# Side-chain requirements of a nanobody against a YdhG-like protein

The site on this bacterial YdhG-like domain-containing protein poses a mixed chemical problem. Flexible, positively charged side chains share the surface with nonpolar and aromatic groups and a serine- and glycine-rich turn. A binder must cover the nonpolar atoms while replacing the hydrogen bonds that polar groups lose when water is displaced.

Target sequence: MADDSDVTAFLATVPDAQRRADAERLCELAAEVTGAPPALWSGSIIGFGSHHYRYESGREGDTPAIGFSPRKAALVLYYLPDDESLRARLGSHTTGKGCVYVKRLADVDEEVLGELIRAAFQTRNVT

Starting nanobody (VHH): EVQLVESGGGLVQAGGSLRLSCVASGITISNDLMAWYRQPPGNERDWVATIDDDGTYLADSVKGRFTVSRDNAKNTLYLQMNSLEPEDTATYYCWDLYYLIWGQGTLVTVSS

Modelled complex:
Amino acid sequence: MADDSDVTAFLATVPDAQRRADAERLCELAAEVTGAPPALWSGSIIGFGSHHYRYESGREGDTPAIGFSPRKAALVLYYLPDDESLRARLGSHTTGKGCVYVKRLADVDEEVLGELIRAAFQTRNVT
Amino acid sequence: EVQLVESGGGLVQAGGSLRLSCVASGITISNDLMAWYRQPPGNERDWVATIDDDGTYLADSVKGRFTVSRDNAKNTLYLQMNSLEPEDTATYYCWDLYYLIWGQGTLVTVSS
Repeated sequence: MADDSDVTAFLATVPDAQRRADAERLCELAAEVTGAPPALWSGSIIGFGSHHYRYESGREGDTPAIGFSPRKAALVLYYLPDDESLRARLGSHTTGKGCVYVKRLADVDEEVLGELIRAAFQTRNVT
Repeated sequence: EVQLVESGGGLVQAGGSLRLSCVASGITISNDLMAWYRQPPGNERDWVATIDDDGTYLADSVKGRFTVSRDNAKNTLYLQMNSLEPEDTATYYCWDLYYLIWGQGTLVTVSS
């Protein structure tokens, strides 16, 4: 996969300065908690680690073990576990299909977010 | 139950155009991060294009030639391919991030 230079270039394209700063901080937090370097997946997902899947048909692919996208309305985090206790302590967020939306990183508890990220990475990452 | 079905592939001369479709059933794709990948014969799958709520993203090799879009009313993802080159020959697959599913693929052959 690409080194973190692709991630740096991608973050520079995020037009809203506050979203960009939050994405940079989230990238630092996730890298610290997982011990994995950031990589750009599918052109728009900043991912950490790798998760492999295979269908019964024999088709297969990879996703990041944990990842996020700095989208216009929110930071979107993918693959966070369904831990209701931790999510209740996270702070302001909403949920969608397989994802968690955070408008401002300041709205959440970064230690709780770090625990959610670590749990996802430990469960999903293939070494 | 959940399916993605690609279509629109075929044989085309270099410089030509094709529009690929990916019809989803069993899900609503309007907010999903979805992507197009292609697999040239005997090679690994390469990322081509991604669409999400904010916009579209294209691989460098196809920028200026390909456009990705979706029609929520038809639950369909599109890839418009213009100025096709022989190196664009591949089986094209659509992919949905949330469901981690691929379609069966549609073959595009670009002759010189």

All structures and binding effects are computed, not measured. Residues are numbered sequentially along each chain, not by an antibody scheme. Each mutant derives from, and is compared with, the current lead, initially the starting nanobody.

## 1. Y57->R + L100->G

Binder Y57, in CDR2, rests against target F10, G43 and S44. In CDR3, L100 contacts target Y53 and hydrogen-bonds through its backbone to Y55. Predicted binding is stronger, and this mutant becomes the current lead.

The pose shifts: R57 retains target F10, and the G100 backbone bonds to target Y53 and D62. Glycine may permit a closer backbone approach, but neither mutation is tested alone.

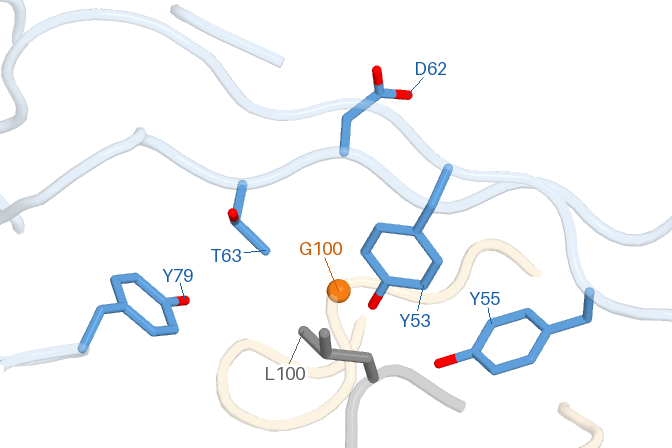
L100->G near target Y53, Y55 and D62, with old side chains gray, new ones orange and target residues blue. Only one of the repeated predictions is pictured each time, with dashes for its possible hydrogen bonds; the description keeps to bonds found in a majority of the models.

## 2. T50->L + G100->K

T50, in CDR2, hydrogen-bonds to the target S42 backbone, while G100 bonds to target Y53 and D62. The modelled interface deteriorates sharply, and no reliable pose emerges. Losing the threonine hydroxyl or crowding CDR3 with lysine could each be responsible.

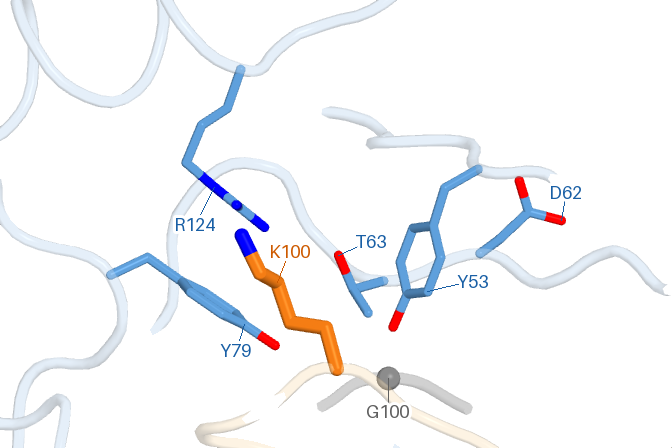
G100->K near target Y53, D62 and Y79.

## 3. T50->R

Binder T50, the partner of the target S42 backbone, now changes alone. The mutation is predicted to weaken binding. Arginine bonds to target S44 instead, which suggests that a short hydroxyl-bearing side chain fits this turn better than a long, charged one.

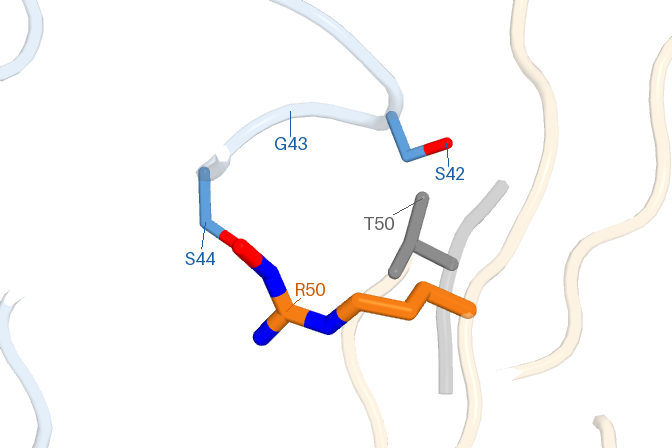
T50->R beside target S42, G43 and S44.

## 4. T50->Y + L97->V + Y99->A

T50 bonds to target S42. In CDR3, L97 lies against target I45 and Y78, while Y99 touches target K97 and bonds through its backbone to Y53 and Y55. The combination is computed to be highly unfavorable.

V97 keeps leucine's contacts, but Y50 trades its bond to target S42 for one to S44, and A99 disengages. Either change may contribute.

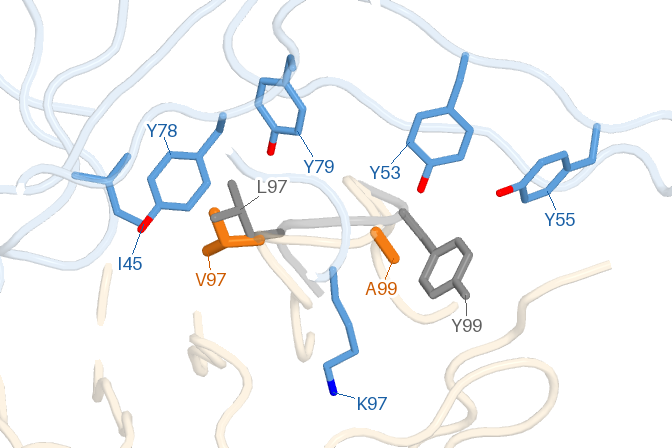
L97->V + Y99->A with target I45, Y78 and K97.

## 5. D54->G + Y98->K

D54, in CDR2, contacts target R71 and K72 and bonds to the K72 backbone. Y98, in CDR3, covers target K97 and G98. Predicted binding is much weaker, with no dependable placement of the nanobody. Removing an acid and adding a base plausibly both work against these positively charged patches.

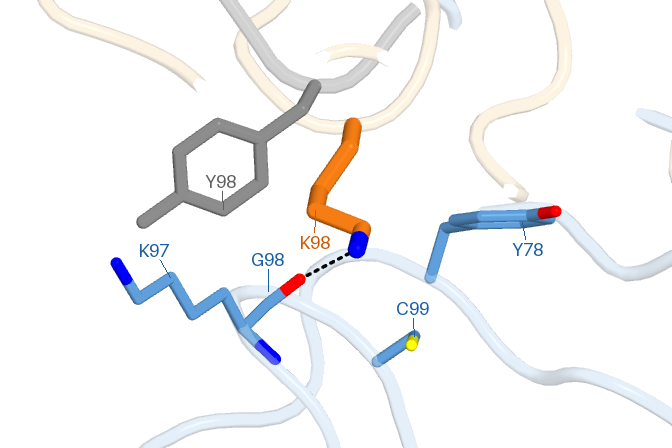
Y98->K near target Y78, K97 and G98.

## 6. Y98->N

Only the binder ring covering target K97 and G98 is replaced. The modelled interface improves, and the mutation is carried forward.

N98 still touches target K97 and adds a hydrogen bond to its backbone. Binder S30 also gains a bond to that lysine, although some contacts elsewhere lapse. A compact amide probably satisfies this exposed backbone better than the ring does.

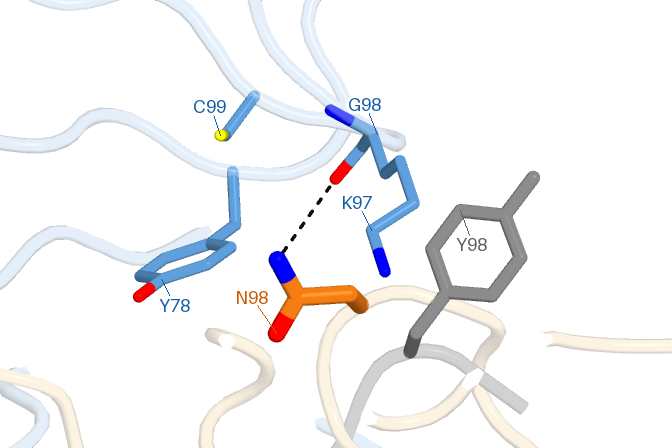
Y98->N near target Y78, K97 and G98.

## 7. L33->K + L97->Y + Y99->S

L33, in CDR1, touches target I45; L97 contacts target I45, Y78 and Y79; and Y99 leans on target K97. Together the mutations are expected to hurt considerably.

Y97 additionally reaches target P64, but S99 has no lasting contact and K33 sits near target R71. Charge repulsion and lost packing are both plausible causes.

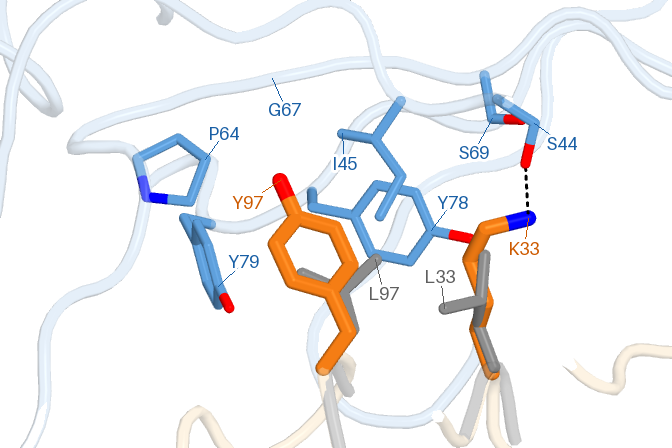
L33->K + L97->Y with target I45, P64 and Y78.

## 8. D52->T

D52, in CDR2, forms a salt bridge with target R71. Predicted binding is essentially unchanged, so the current lead stays. Threonine still touches the arginine without pairing charges. This bridge appears dispensable, perhaps because binder D53 and D54 supply negative charge nearby.

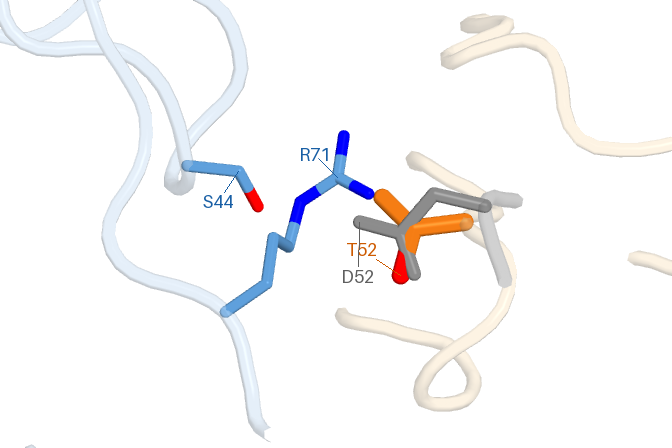
D52->T beside target S44 and R71.

## 9. D32->H

D32, in CDR1, pairs with the charge of target K97. The mutation is computed to be about neutral and is not kept. Histidine rests against the lysine, while the salt bridge and the backbone bonds from binder T28 and S30 disappear. The contacts do not explain why this costs so little.

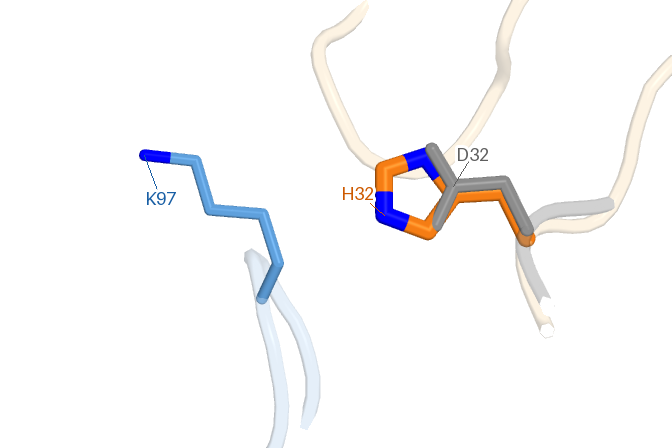
D32->H beside target K97.

## 10. L33->K + D54->A + N98->E

Binder L33 contacts target I45, D54 engages target R71 and K72, and N98 bonds to the target K97 backbone. The set is predicted to weaken binding greatly, leaving no trustworthy pose. Adding a base and removing an acid near target R71 may be responsible, though the effects cannot be separated.

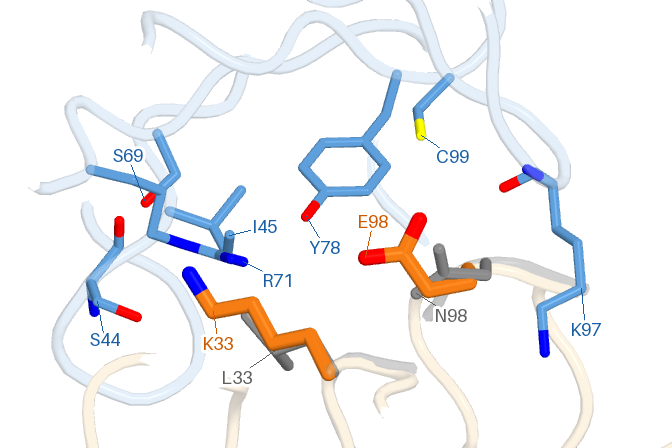
L33->K + N98->E, superimposed on the current lead's pose, with target I45, R71 and K97.

## 11. D52->F + L97->M + N98->E

D52 pairs with target R71, L97 sits among target I45, Y78 and Y79, and N98 bonds to target K97. The modelled interface is about as good as before, and the current lead stands.

F52 lies against target S44 and R71, M97 preserves leucine's contacts, and E98 touches target Y78 and K97 without the backbone bond. Added packing may offset the lost polar interactions.

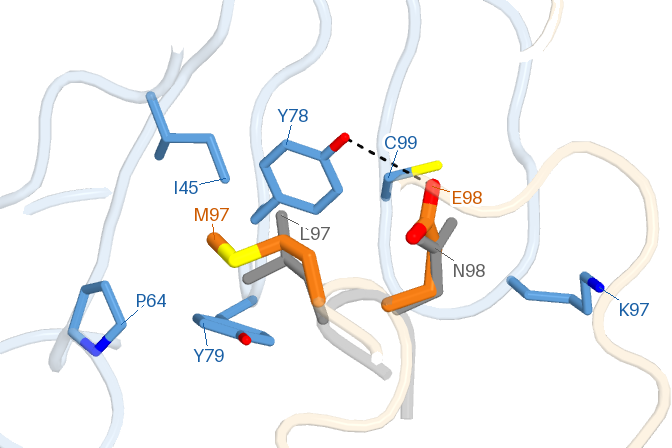
L97->M + N98->E with target I45, Y78, Y79 and K97.

## 12. N98->F + Y99->N

Both CDR3 residues touch target K97, and N98 also bonds to its backbone. Predicted binding is weaker. F98 covers target K97 and G98 without that bond, while N99 leaves the lysine and makes a backbone bond to target Y53. The loop seems to prefer the amide at 98 and the ring at 99.

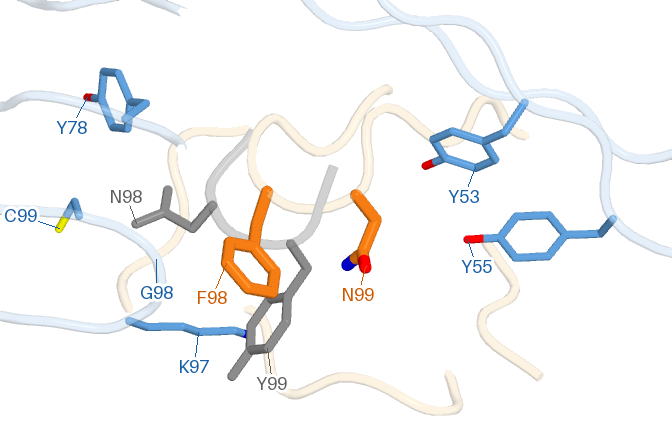
N98->F + Y99->N with target Y53, K97 and G98.

## 13. S30->G + D54->Y

The backbone of S30, in CDR1, bonds to target K97, and D54 engages target R71 and K72. This pair is computed to be strongly unfavorable.

G30 loses its contact, whereas Y54 spreads over target P70, R71 and K72 and bonds to the backbone there. Lost negative charge or a looser CDR1 may outweigh the added contact.

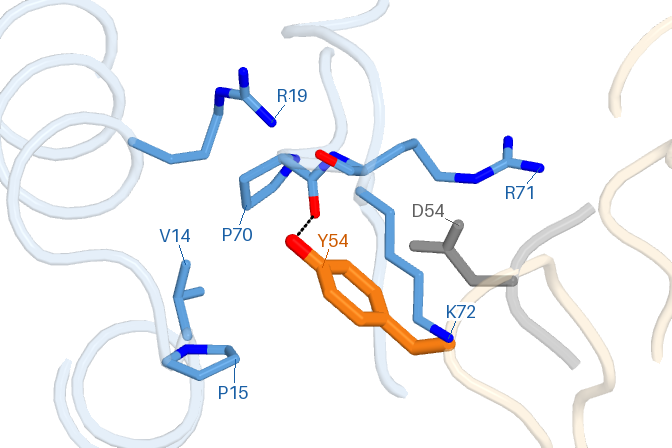
D54->Y beside target P70, R71 and K72.

## 14. A35->Q + Y99->E

A35, in CDR1, only grazes target S42, and Y99 rests on target K97. The modelled interface deteriorates severely, and the nanobody finds no well-defined position. Glutamine may be too large for the space, or glutamate may substitute poorly for the ring despite the neighboring positive charge.

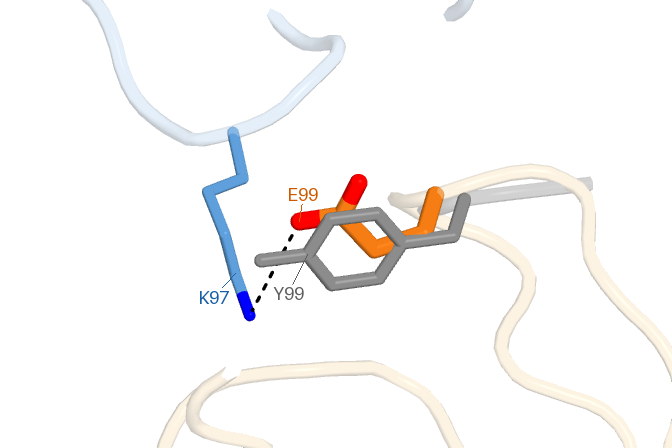
Y99->E beside target K97.

## 15. D52->T + L58->Y + L97->M

D52 pairs with target R71, L58 in CDR2 has no persistent target contact, and L97 touches target I45, Y78 and Y79. The combination is predicted to strengthen binding and becomes the current lead.

T52 hydrogen-bonds to target R71, M97 extends to target P64, and binder R57 gains target F10 and T13. Y58 stays off the target. Flexible methionine may fill the nonpolar patch more fully, but both L97->M and D52->T appear earlier in neutral mutants, so no single mutation earns the credit.

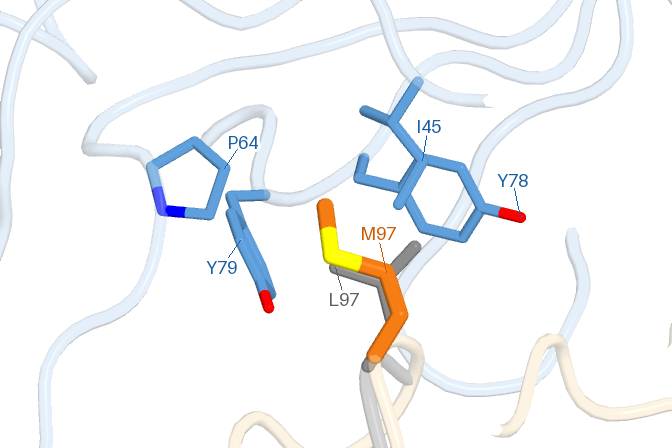
L97->M among target I45, P64, Y78 and Y79.

## 16. I101->M

I101, in CDR3, lies against target Y55. The mutation is expected to make little difference and is not retained. Methionine only brushes target Y53 and Y55, and binder R57 loses its bond to target T13, suggesting that neither original contact is decisive.

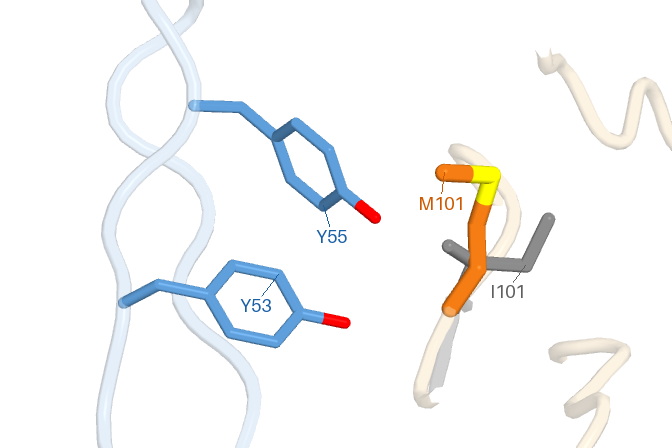
I101->M beside target Y53 and Y55.

## 17. D54->W + N98->L

Binder D54 and N98 bond to the backbones of target K72 and K97, respectively. Predicted binding is far weaker.

W54 covers target P15, P70, R71 and K72, and L98 touches target G98, but neither forms a hydrogen bond. Binder T28, S30 and D32 also lose their bonds to target K97. Nonpolar bulk apparently fails to replace these polar networks.

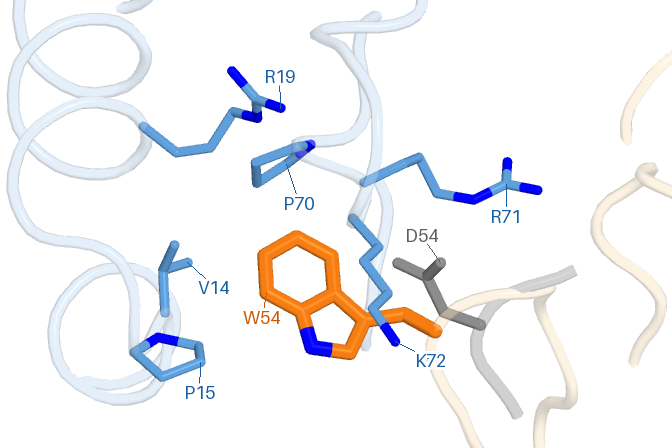
D54->W near target P15, P70, R71 and K72.

## The final design and what the target favors

Mutant 15 is the best overall, with far stronger predicted binding than the start and a confidently modelled interface. It carries D52->T + Y57->R + L58->Y + L97->M + Y98->N + L100->G.

Final sequence: EVQLVESGGGLVQAGGSLRLSCVASGITISNDLMAWYRQPPGNERDWVATITDDGTRYADSVKGRFTVSRDNAKNTLYLQMNSLEPEDTATYYCWDMNYGIWGQGTLVTVSS

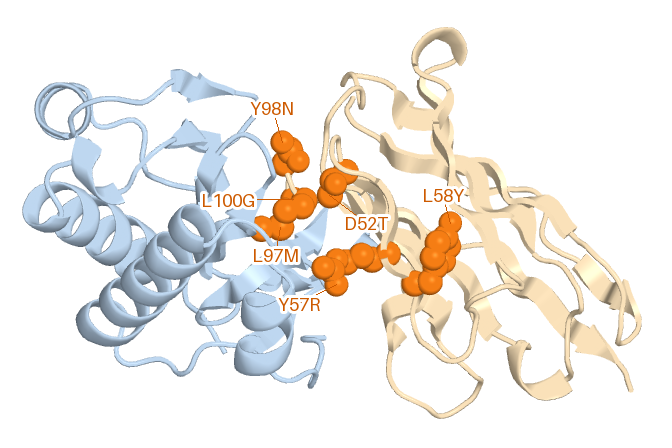
The final complex, with the target pale blue, the binder pale orange and side chains that differ from the start as orange spheres.

The predictions favor a nonpolar center, with binder L33, W95 and M97 on target I45 and the methionine reaching P64, Y78 and Y79. Nearby, glycine at binder position 100 appears suitable, and framework W102 engages target Y53 and Y55.

Around this center, they favor compact polar side chains. Binder T50 bonds to target S42 alongside framework Y37 and W47. Binder T52, D53 and D54 meet the target R71 and K72 patch, while binder T28, S30, D32, N98 and Y99 surround target K97. Single mutations support threonine at 50 and asparagine at 98 most directly, whereas the salt bridges from binder positions 32 and 52 each appear expendable.

The predictions disfavor larger residues at binder position 50, lysine facing the basic patches, and replacement of D54 or Y99, although the evidence on lysine, D54 and Y99 comes only from combined mutations. A larger side chain that touches more of this target is not expected to help if it sacrifices a well-placed hydrogen bond.